Engineer: The target is a DUF3244 domain-containing protein from Flavobacteriaceae: MKFIVLLISLVTLLSCSRATEIIIDQALPGFKTLDIGIKNNTNTKFLRTEIVTSNGNLVFQQIEPNSYSNFYEISAIYSEVEITVQTANGYYSFLPSSYGEDTKVTQGNYYFEVSIEIPGNNLVVTRKSF

The starting binder is a nanobody: ELQLVESGGGLVQAGGSLTVSCAASGRPISLVSAGWSRQAPGKERELVAGIFSEGVTKYADSVKGRFTISRDNAKNTLYLQMNSLKPEDTAMYYCAARVPEIRGGRPTPPKVYWGQGTQVTVSG

A model of the two together, with the target as the first chain:
């Protein structure tokens, strides 16, 4: 434990504060978390948006065109999730094709970028990191 | 912008119970992950318990079955109920929260906010 820290401090005095930030974040008492939000990538207001998670739905209220929602800190999410959106023009959905356990993340900063597929009631959804 | 204020610490006999509270202001605690950490003299700060936005909880092995984390969203307050207390539980108890932020119209990685701590002393 202390020997690794001594070696790192000897080498990194000139190189990078990034290694120090990583060590501090790992040493601070906390738990790894996952940030999830929505990017409304349309010119249409989202009146209500829901993400289905394994532990219940995340409900987002109004999301302005080309804007981000509030974010939730949750325990896990897949790369594709069921999302529903209500607009003044109707209801739209995205249903994932599969739930691969290997696509599940438990930490990081992500949003689902959401567009409306025309014609029909489908959404185009991509998980992006930030 | 988020402020966290702990209260409820004190002196308690071994085997006893105590609840510590963390009052939050500036942001709804339901939208963040929050938790309790503790630091005993001469030791590193360690996670005790955490709760995610969706209500999933996490505990250190040393406190599982004895401690319970909870929150009251209407009062914007986080709690730690500590039962079957041991002298080894003596520490300064800190409330913390990880808060996602949007800056300049774009999301940024969460910031971590800490309270000032409340002392729990278990005599025995």
């Amino acid at each position: 434990m202390k020997f690794i820290v001594l070696l790192i401090s000897l080498v990194t005095l000139l190189s990078c504060s990034r290694a120090t930030e990583i060590i501090i974040d790992q040493a601070l008492p906390g738990f790894k978390t996952l940030d999830i939000g929505i990017k409304n990538n349309t010119n249409t207001k989202f009146l209500r948006t829901e993400i289905v998670t394994s532990n219940g739905n995340l409900v987002f209220q109004q999301i302005e065109p080309n804007s981000y929602s509030n974010f939730y800190e949750i325990s896990a999410i897949y790369s594709e999730v069921e999302i529903t959106v209500q607009t003044a023009n109707g209801y739209y959905s995205f249903l994932p094709s599969s739930y691969g356990e290997d696509t599940k993340v438990t930490q990081g900063n992500y949003y689902f970028e959401v567009s409306i597929e025309i014609p029909g009631n489908n959404l185009v959804v991509t998980r992006k990191s930030f | 912008e988020l402020q966290l204020v702990e209260s409820g610490g004190g002196l308690v006999q071994a085997g006893g119970s105590l609840t510590v509270s963390c009052a939050a202001s500036g942001r709804p605690i339901s939208l963040v992950s929050a938790g309790w950490s503790r630091q005993a003299p001469g030791k590193e700060r360690e996670l005790v318990a955490g709760i995610f936005s969706e209500g999933v909880t996490k505990y250190a092995d040393s406190v599982k079955g004895r401690f319970t984390i909870s929150r009251d969203n209407a009062k914007n307050t986080l709690y730690l109920q500590m039962n079957s207390l041991k002298p080894e539980d003596t520490a300064m108890y800190y409330c913390a929260a990880r808060v996602p932020e949007i800056r300049g119209g774009r999301p940024t990685p969460p910031k971590v906010y800490w309270g000032q701590g409340t002392q729990v002393t278990v005599s025995g």

How does it sit?

Analyst: The structures and binding effects here are a prediction model's plausible guesses, not measurements. Numbering runs sequentially along each chain, not by an antibody scheme. The binder's CDR2 loop lies against target F31, T33 and Y72 to S75, with framework L47 also on F31. CDR1 touches target F31 and E73, while CDR3 reaches across to D35, Y68, F71 and F130.

Engineer: What does the binder swap S33A do?

Analyst: S33, in CDR1, rests against target F31 and hydrogen-bonds to E73. The design is predicted to bind far better and becomes the baseline. Alanine touches both residues without the bond. Elsewhere, binder S37 gains a bond to the target's A27 backbone, and binder R98 loses its salt bridge to E73. A very small side chain may let the surfaces settle together.

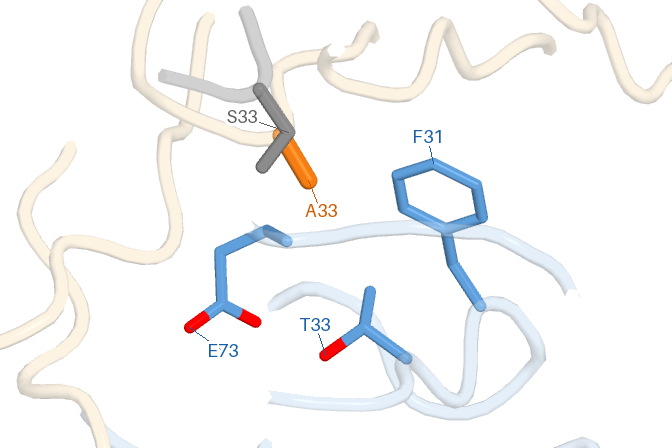
S33A is shown with the old side chain gray, the new one orange, and target F31, T33 and E73 blue. Here and below, any dashes link polar atoms that lie close in one sampled model; the description keeps to bonds found in a majority of the models.

Engineer: And F52Y, in CDR2?

Analyst: F52 lies against target F31, T33, I74 and S75. This is a predicted gain, and it is kept. Tyrosine preserves those contacts and adds a hydrogen bond to the target's K32 backbone, which may help in this setting.

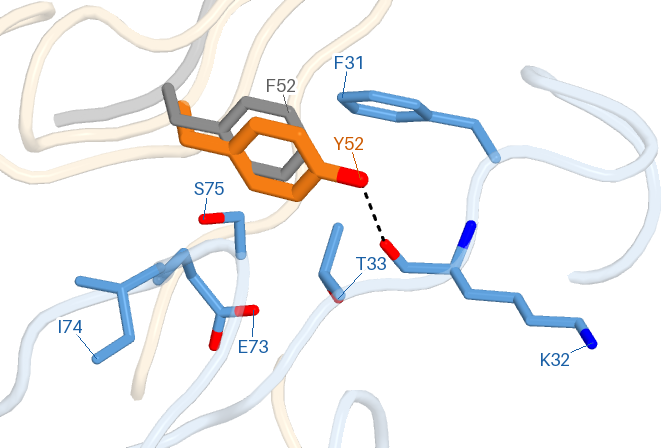
F52Y is shown with target F31 to T33 and E73 to S75.

Engineer: What about Y52K?

Analyst: That replaces the ring and its bond to target K32. The design is predicted to bind much more weakly. Lysine touches only target F31 and E73, and binder E54 ends up near the like-charged E73. A flexible chain probably cannot replace a broad aromatic face.

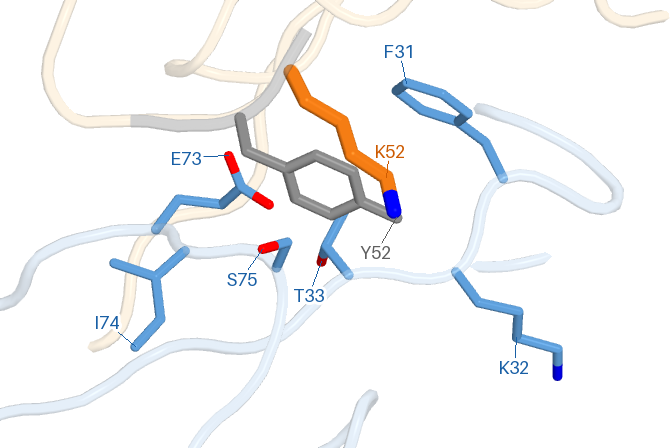
Y52K appears among target F31 to T33 and E73 to S75.

Engineer: How does K58A fare?

Analyst: K58, in CDR2, bonds to the backbone of target G30 and leans on F31. The predicted loss is large. Alanine hardly reaches F31, suggesting that lysine's length and bonding tip suit this site.

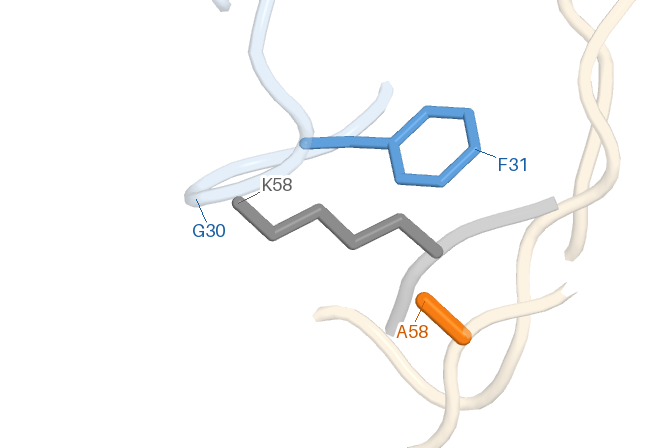
K58A is drawn beside target G30 and F31.

Engineer: What happens with R98I, in CDR3?

Analyst: R98 touches and hydrogen-bonds to target T33. The design is predicted to bind more tightly and becomes the baseline. Isoleucine meets target I24, F31 and E73, while binder P109 and P110 reach target T20 and binder V112 reaches I23. A nonpolar residue probably helps CDR3 settle against this largely hydrophobic helix face.

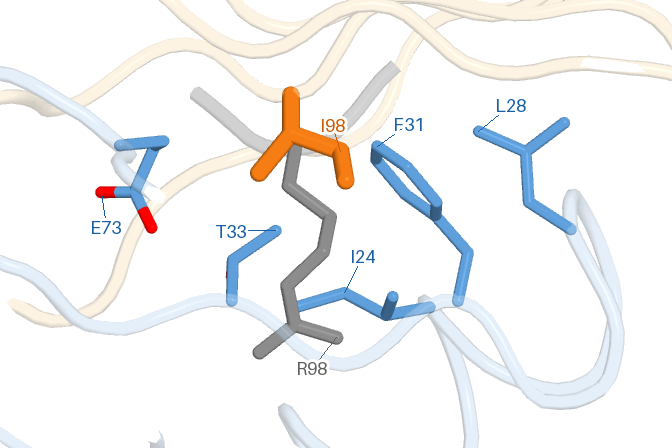
R98I is shown with target I24, L28, F31, T33 and E73.

Engineer: And I98E+P100I+P107L?

Analyst: I98 has the contacts just described, P100 touches target F71 and E73, and P107 sits on target Y68, F71 and F130. Together the swaps bring a large predicted loss. Glutamate bonds to target T33 but lies near the acidic D35 and E73. Binder I100 meets those same acids, and L107 touches target N109 and F130. Charge repulsion and lost aromatic contacts are both plausible causes, though no swap is isolated.

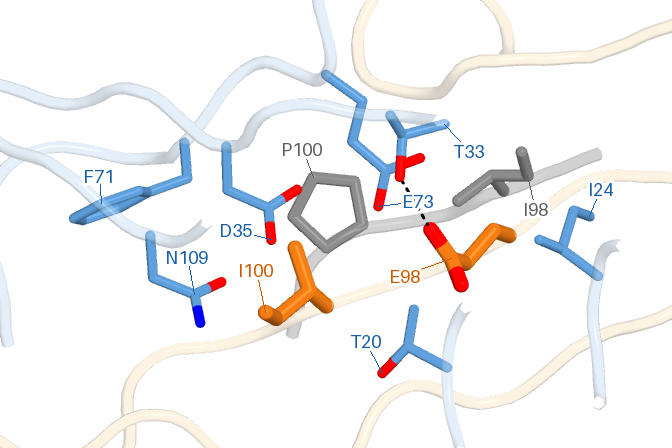
I98E+P100I appears with target residues including I24, T33, D35, F71 and E73.

Engineer: What does Y52D do?

Analyst: Y52 covers target F31, T33, I74 and S75 and bonds to K32. This design is predicted to bind far worse. It has no reliable placement on the target, so its contacts are unknown. A short acid presumably suits neither the ring of target F31 nor the charge of E73.

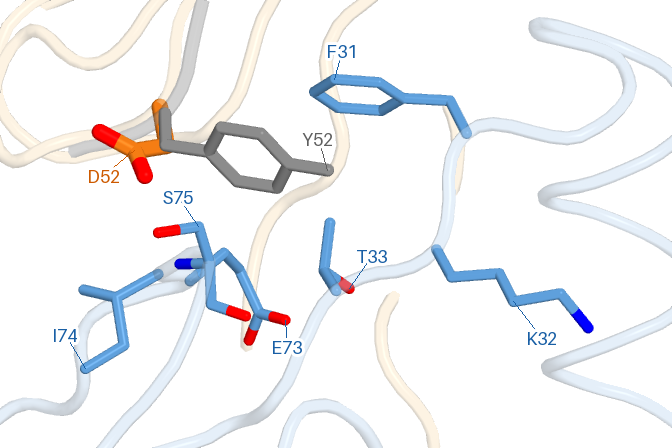
Y52D is laid onto the earlier pose, beside target F31 to T33 and E73 to S75.

Engineer: How about E54Y+E101G+R103P?

Analyst: In CDR2, E54 touches target I74 and bonds to S75. In CDR3, E101 and R103 have no stable partners. The combination is predicted to bind better, and all three swaps join the baseline. Tyrosine spreads over target E73, I74 and S75, glycine pairs backbone to backbone with F71, and proline rests on S69 and N70. Binder S53 also gains a bond to E73. Removing an acid near target E73 and reshaping CDR3 could both help, but the credit cannot be divided.

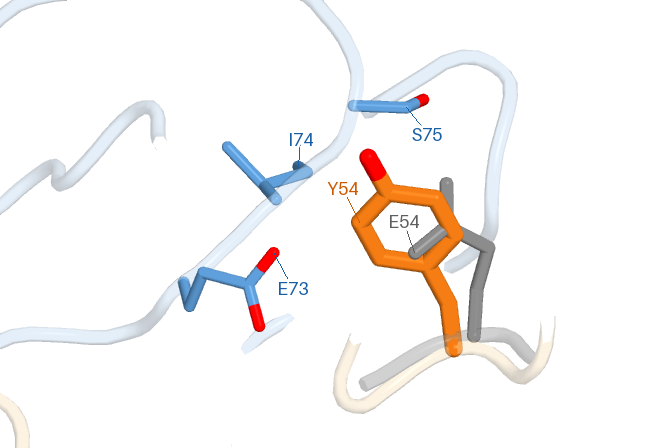
E54Y is shown with target E73, I74 and S75, the old binder laid onto the new pose.

Engineer: And Y54D+I102T+V112I?

Analyst: Y54 covers target E73 to S75, I102 grazes S69 and N70, and V112, late in CDR3, touches I23 and I24. The result is a large predicted loss. Aspartate keeps only target I74, threonine has no lasting contact, and isoleucine adds target A27. Binder S53 also loses bonds to E73. A poorer CDR2 fit may outweigh the extra helix contact, though any of the swaps could contribute.

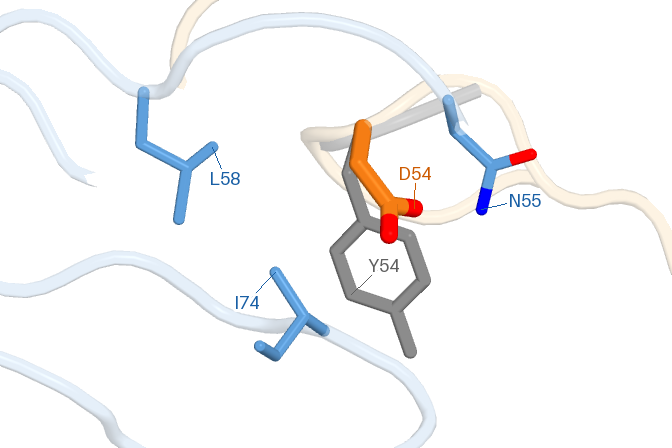
Y54D appears with target N55, L58 and I74, the old binder laid onto the new pose.

Engineer: What comes of S53N+Y54F+G105L?

Analyst: S53 bonds to the backbone and side chain of target E73, Y54 lies alongside, and G105, in CDR3, skims target Y68. The design is predicted to bind much more weakly. Asparagine has a backbone bond to E73, phenylalanine shifts toward target N55 to L58 while retaining I74, and leucine finds no steady partner. Binder G101 loses its bond to target F71, so the swaps may jointly unsettle both loops.

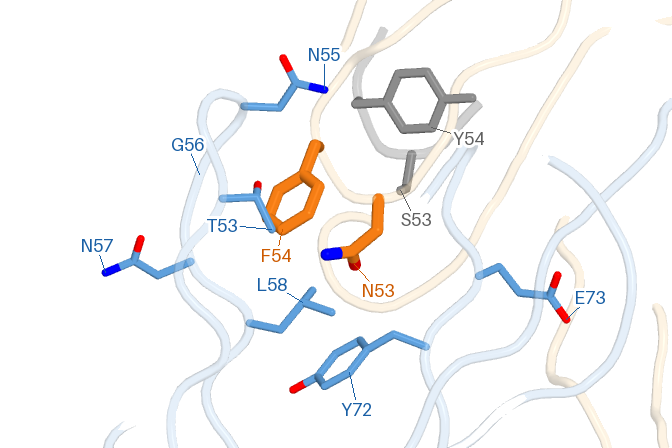
S53N+Y54F is drawn with target residues including N55 to L58, Y72 and E73.

Engineer: And A33R+I51V+P103T?

Analyst: In the baseline, A33 only brushes target F31, T33 and E73, I51 in CDR2 grazes F31, and P103 rests on S69 and N70. The predicted loss is large. Arginine bonds to target T33 and forms salt bridges with D35 and E73, valine still grazes F31, and threonine loses proline's contacts. Crowding by arginine or a looser CDR3 might be responsible, but this design cannot separate them.

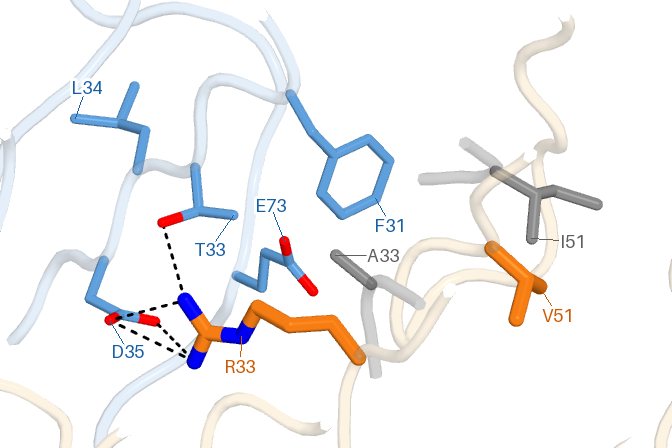
A33R+I51V is shown near target F31, T33, L34, D35 and E73.

Engineer: What about L31E+G101R+P103R?

Analyst: L31, in CDR1, has no stable contact, G101 bonds to target F71, and P103 touches S69 and N70. This design is predicted to bind far worse. None of the new residues holds a contact, and binder G104 loses its backbone bond to target Y68. Glycine and proline may support a loop shape that arginines do not, although L31E could also matter.

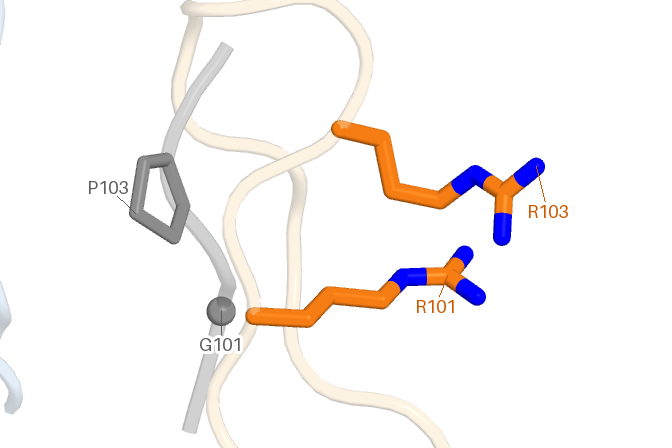
G101R+P103R is shown with the old binder laid onto the new pose and no target residue near enough to draw.

Engineer: How does Y52F compare with the baseline?

Analyst: Y52 now touches target F31, T33 and E73 and bonds to K32. Predicted binding is about unchanged, so tyrosine stays. Phenylalanine keeps the ring contacts without the bond. The ring therefore seems to be the main requirement, with the hydroxyl's earlier benefit depending on its surroundings.

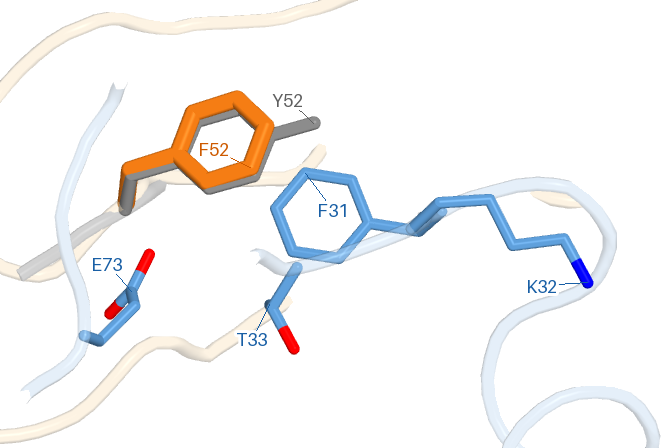
Y52F appears beside target F31, K32, T33 and E73.

Engineer: And P107W?

Analyst: P107 nestles among target Y68, Y111 and F130. With tryptophan, the design is predicted to bind much more weakly. The new ring finds no stable contact, and binder P109, P110 and W114 lose target F130, D35 and I23, respectively. This aromatic patch probably suits proline's compact shape and constrained backbone.

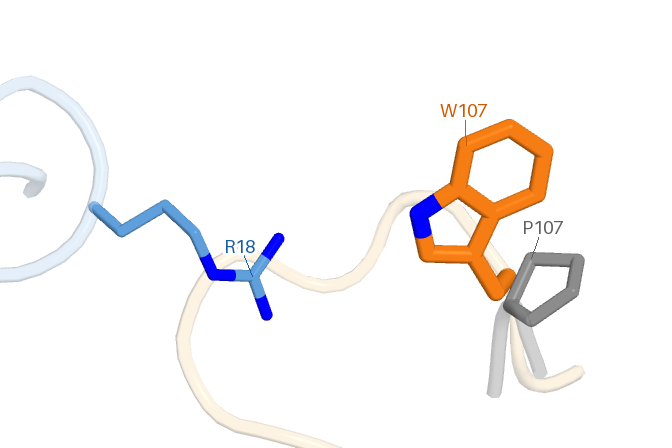
P107W is drawn with target R18, the old binder laid onto the new pose.

Engineer: What does A33R do alone?

Analyst: A33 lightly touches target F31, T33 and E73. The swap is enough by itself for a large predicted loss. Arginine again bridges to target D35 and E73, but binder Y52 loses target T33, S53 loses a bond to the E73 backbone, and I98 loses L28. Its bulk apparently costs its neighbours more than the salt bridges return.

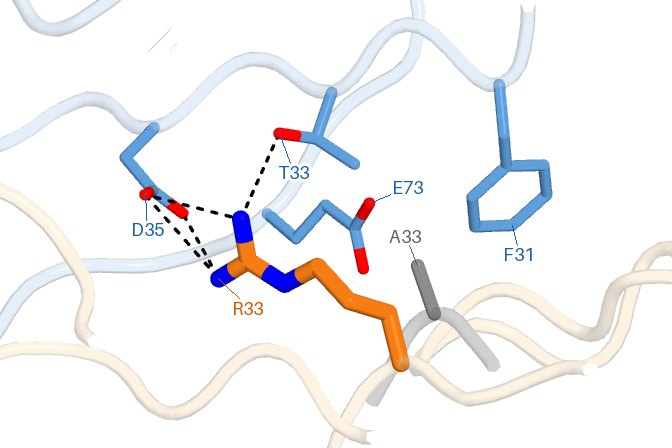
A33R is shown with target F31, T33, D35 and E73.

Engineer: How about R106G?

Analyst: R106, in CDR3, just skims target Y68. The design is predicted to bind about as well, and the baseline stands. Glycine skims Y68 too, so the arginine side chain probably adds little.

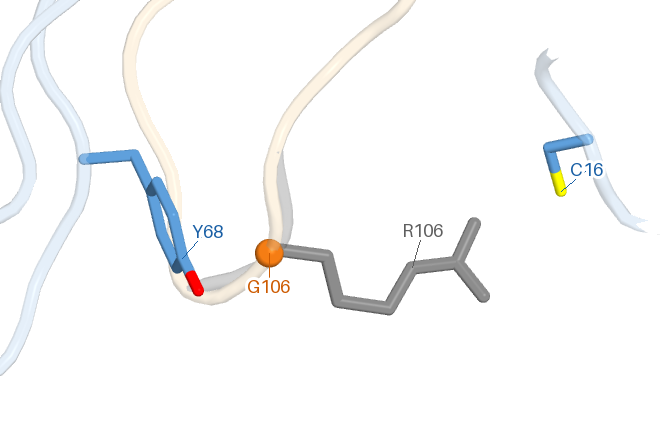
R106G appears with target C16 and Y68.

Engineer: And I102L?

Analyst: I102 grazes target S69 and N70. There is no clear predicted gain or loss, so isoleucine stays. Leucine makes the same faint contact, where branching seems unimportant.

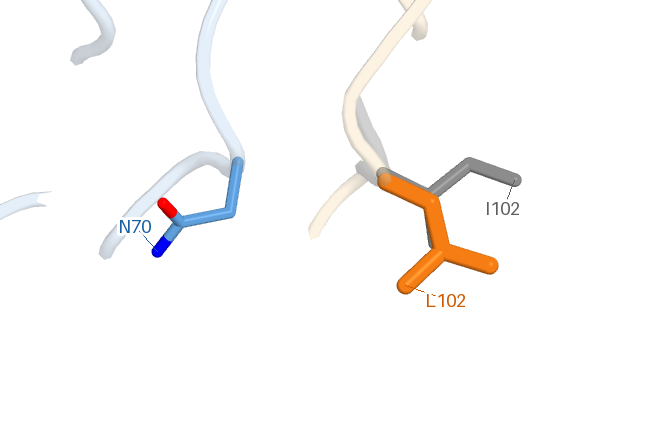
I102L is drawn beside target N70.

Engineer: What about R106H?

Analyst: R106 has only its light contact with target Y68. Predicted binding stays level, and the swap is not kept. Histidine is just as marginal, consistent with a position at the interface's edge.

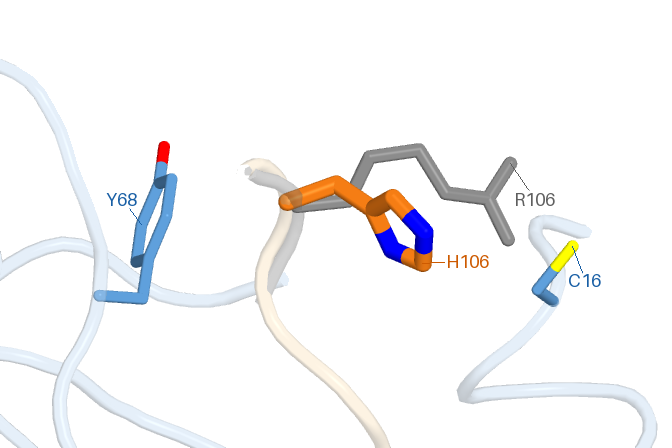
R106H is shown near target C16 and Y68.

Engineer: Which design comes out best overall?

Analyst: S33A+F52Y+E54Y+R98I+E101G+R103P is predicted to bind far better than the start, with a confidently modelled interface. Its sequence is: ELQLVESGGGLVQAGGSLTVSCAASGRPISLVAAGWSRQAPGKERELVAGIYSYGVTKYADSVKGRFTISRDNAKNTLYLQMNSLKPEDTAMYYCAAIVPGIPGGRPTPPKVYWGQGTQVTVSG

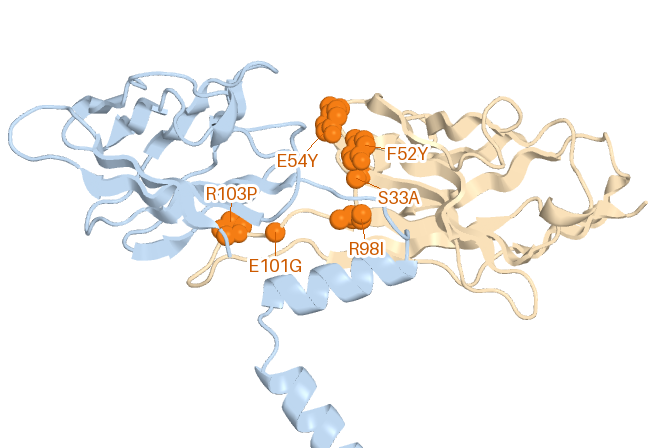
The whole final complex shows the target in pale blue, the binder in pale orange, and side chains that differ from the start as orange spheres.

Engineer: So what does this target want from a binder?

Analyst: Around target F31, the predictions favor an aromatic ring at binder position 52, lysine at 58, a tiny residue at 33, and a hydrophobic one at 98 that also reaches target I24 and L28. Along target Y68 to S75, they favor binder S53, Y54, G101 and P103, which combine backbone hydrogen bonds with close packing, though that evidence comes from grouped swaps. Proline at binder 107 suits the aromatic patch, while 102 tolerates leucine and 106 accepts glycine or histidine.

The predictions argue against charge at binder 52, a shortened 58, and bulk at 33 or 107. Less certainly, they disfavor acids at 54 and 98, near target E73, and arginines at 101 and 103. Even salt bridges to the target's acids appear to be a poor trade when they disturb the surrounding fit.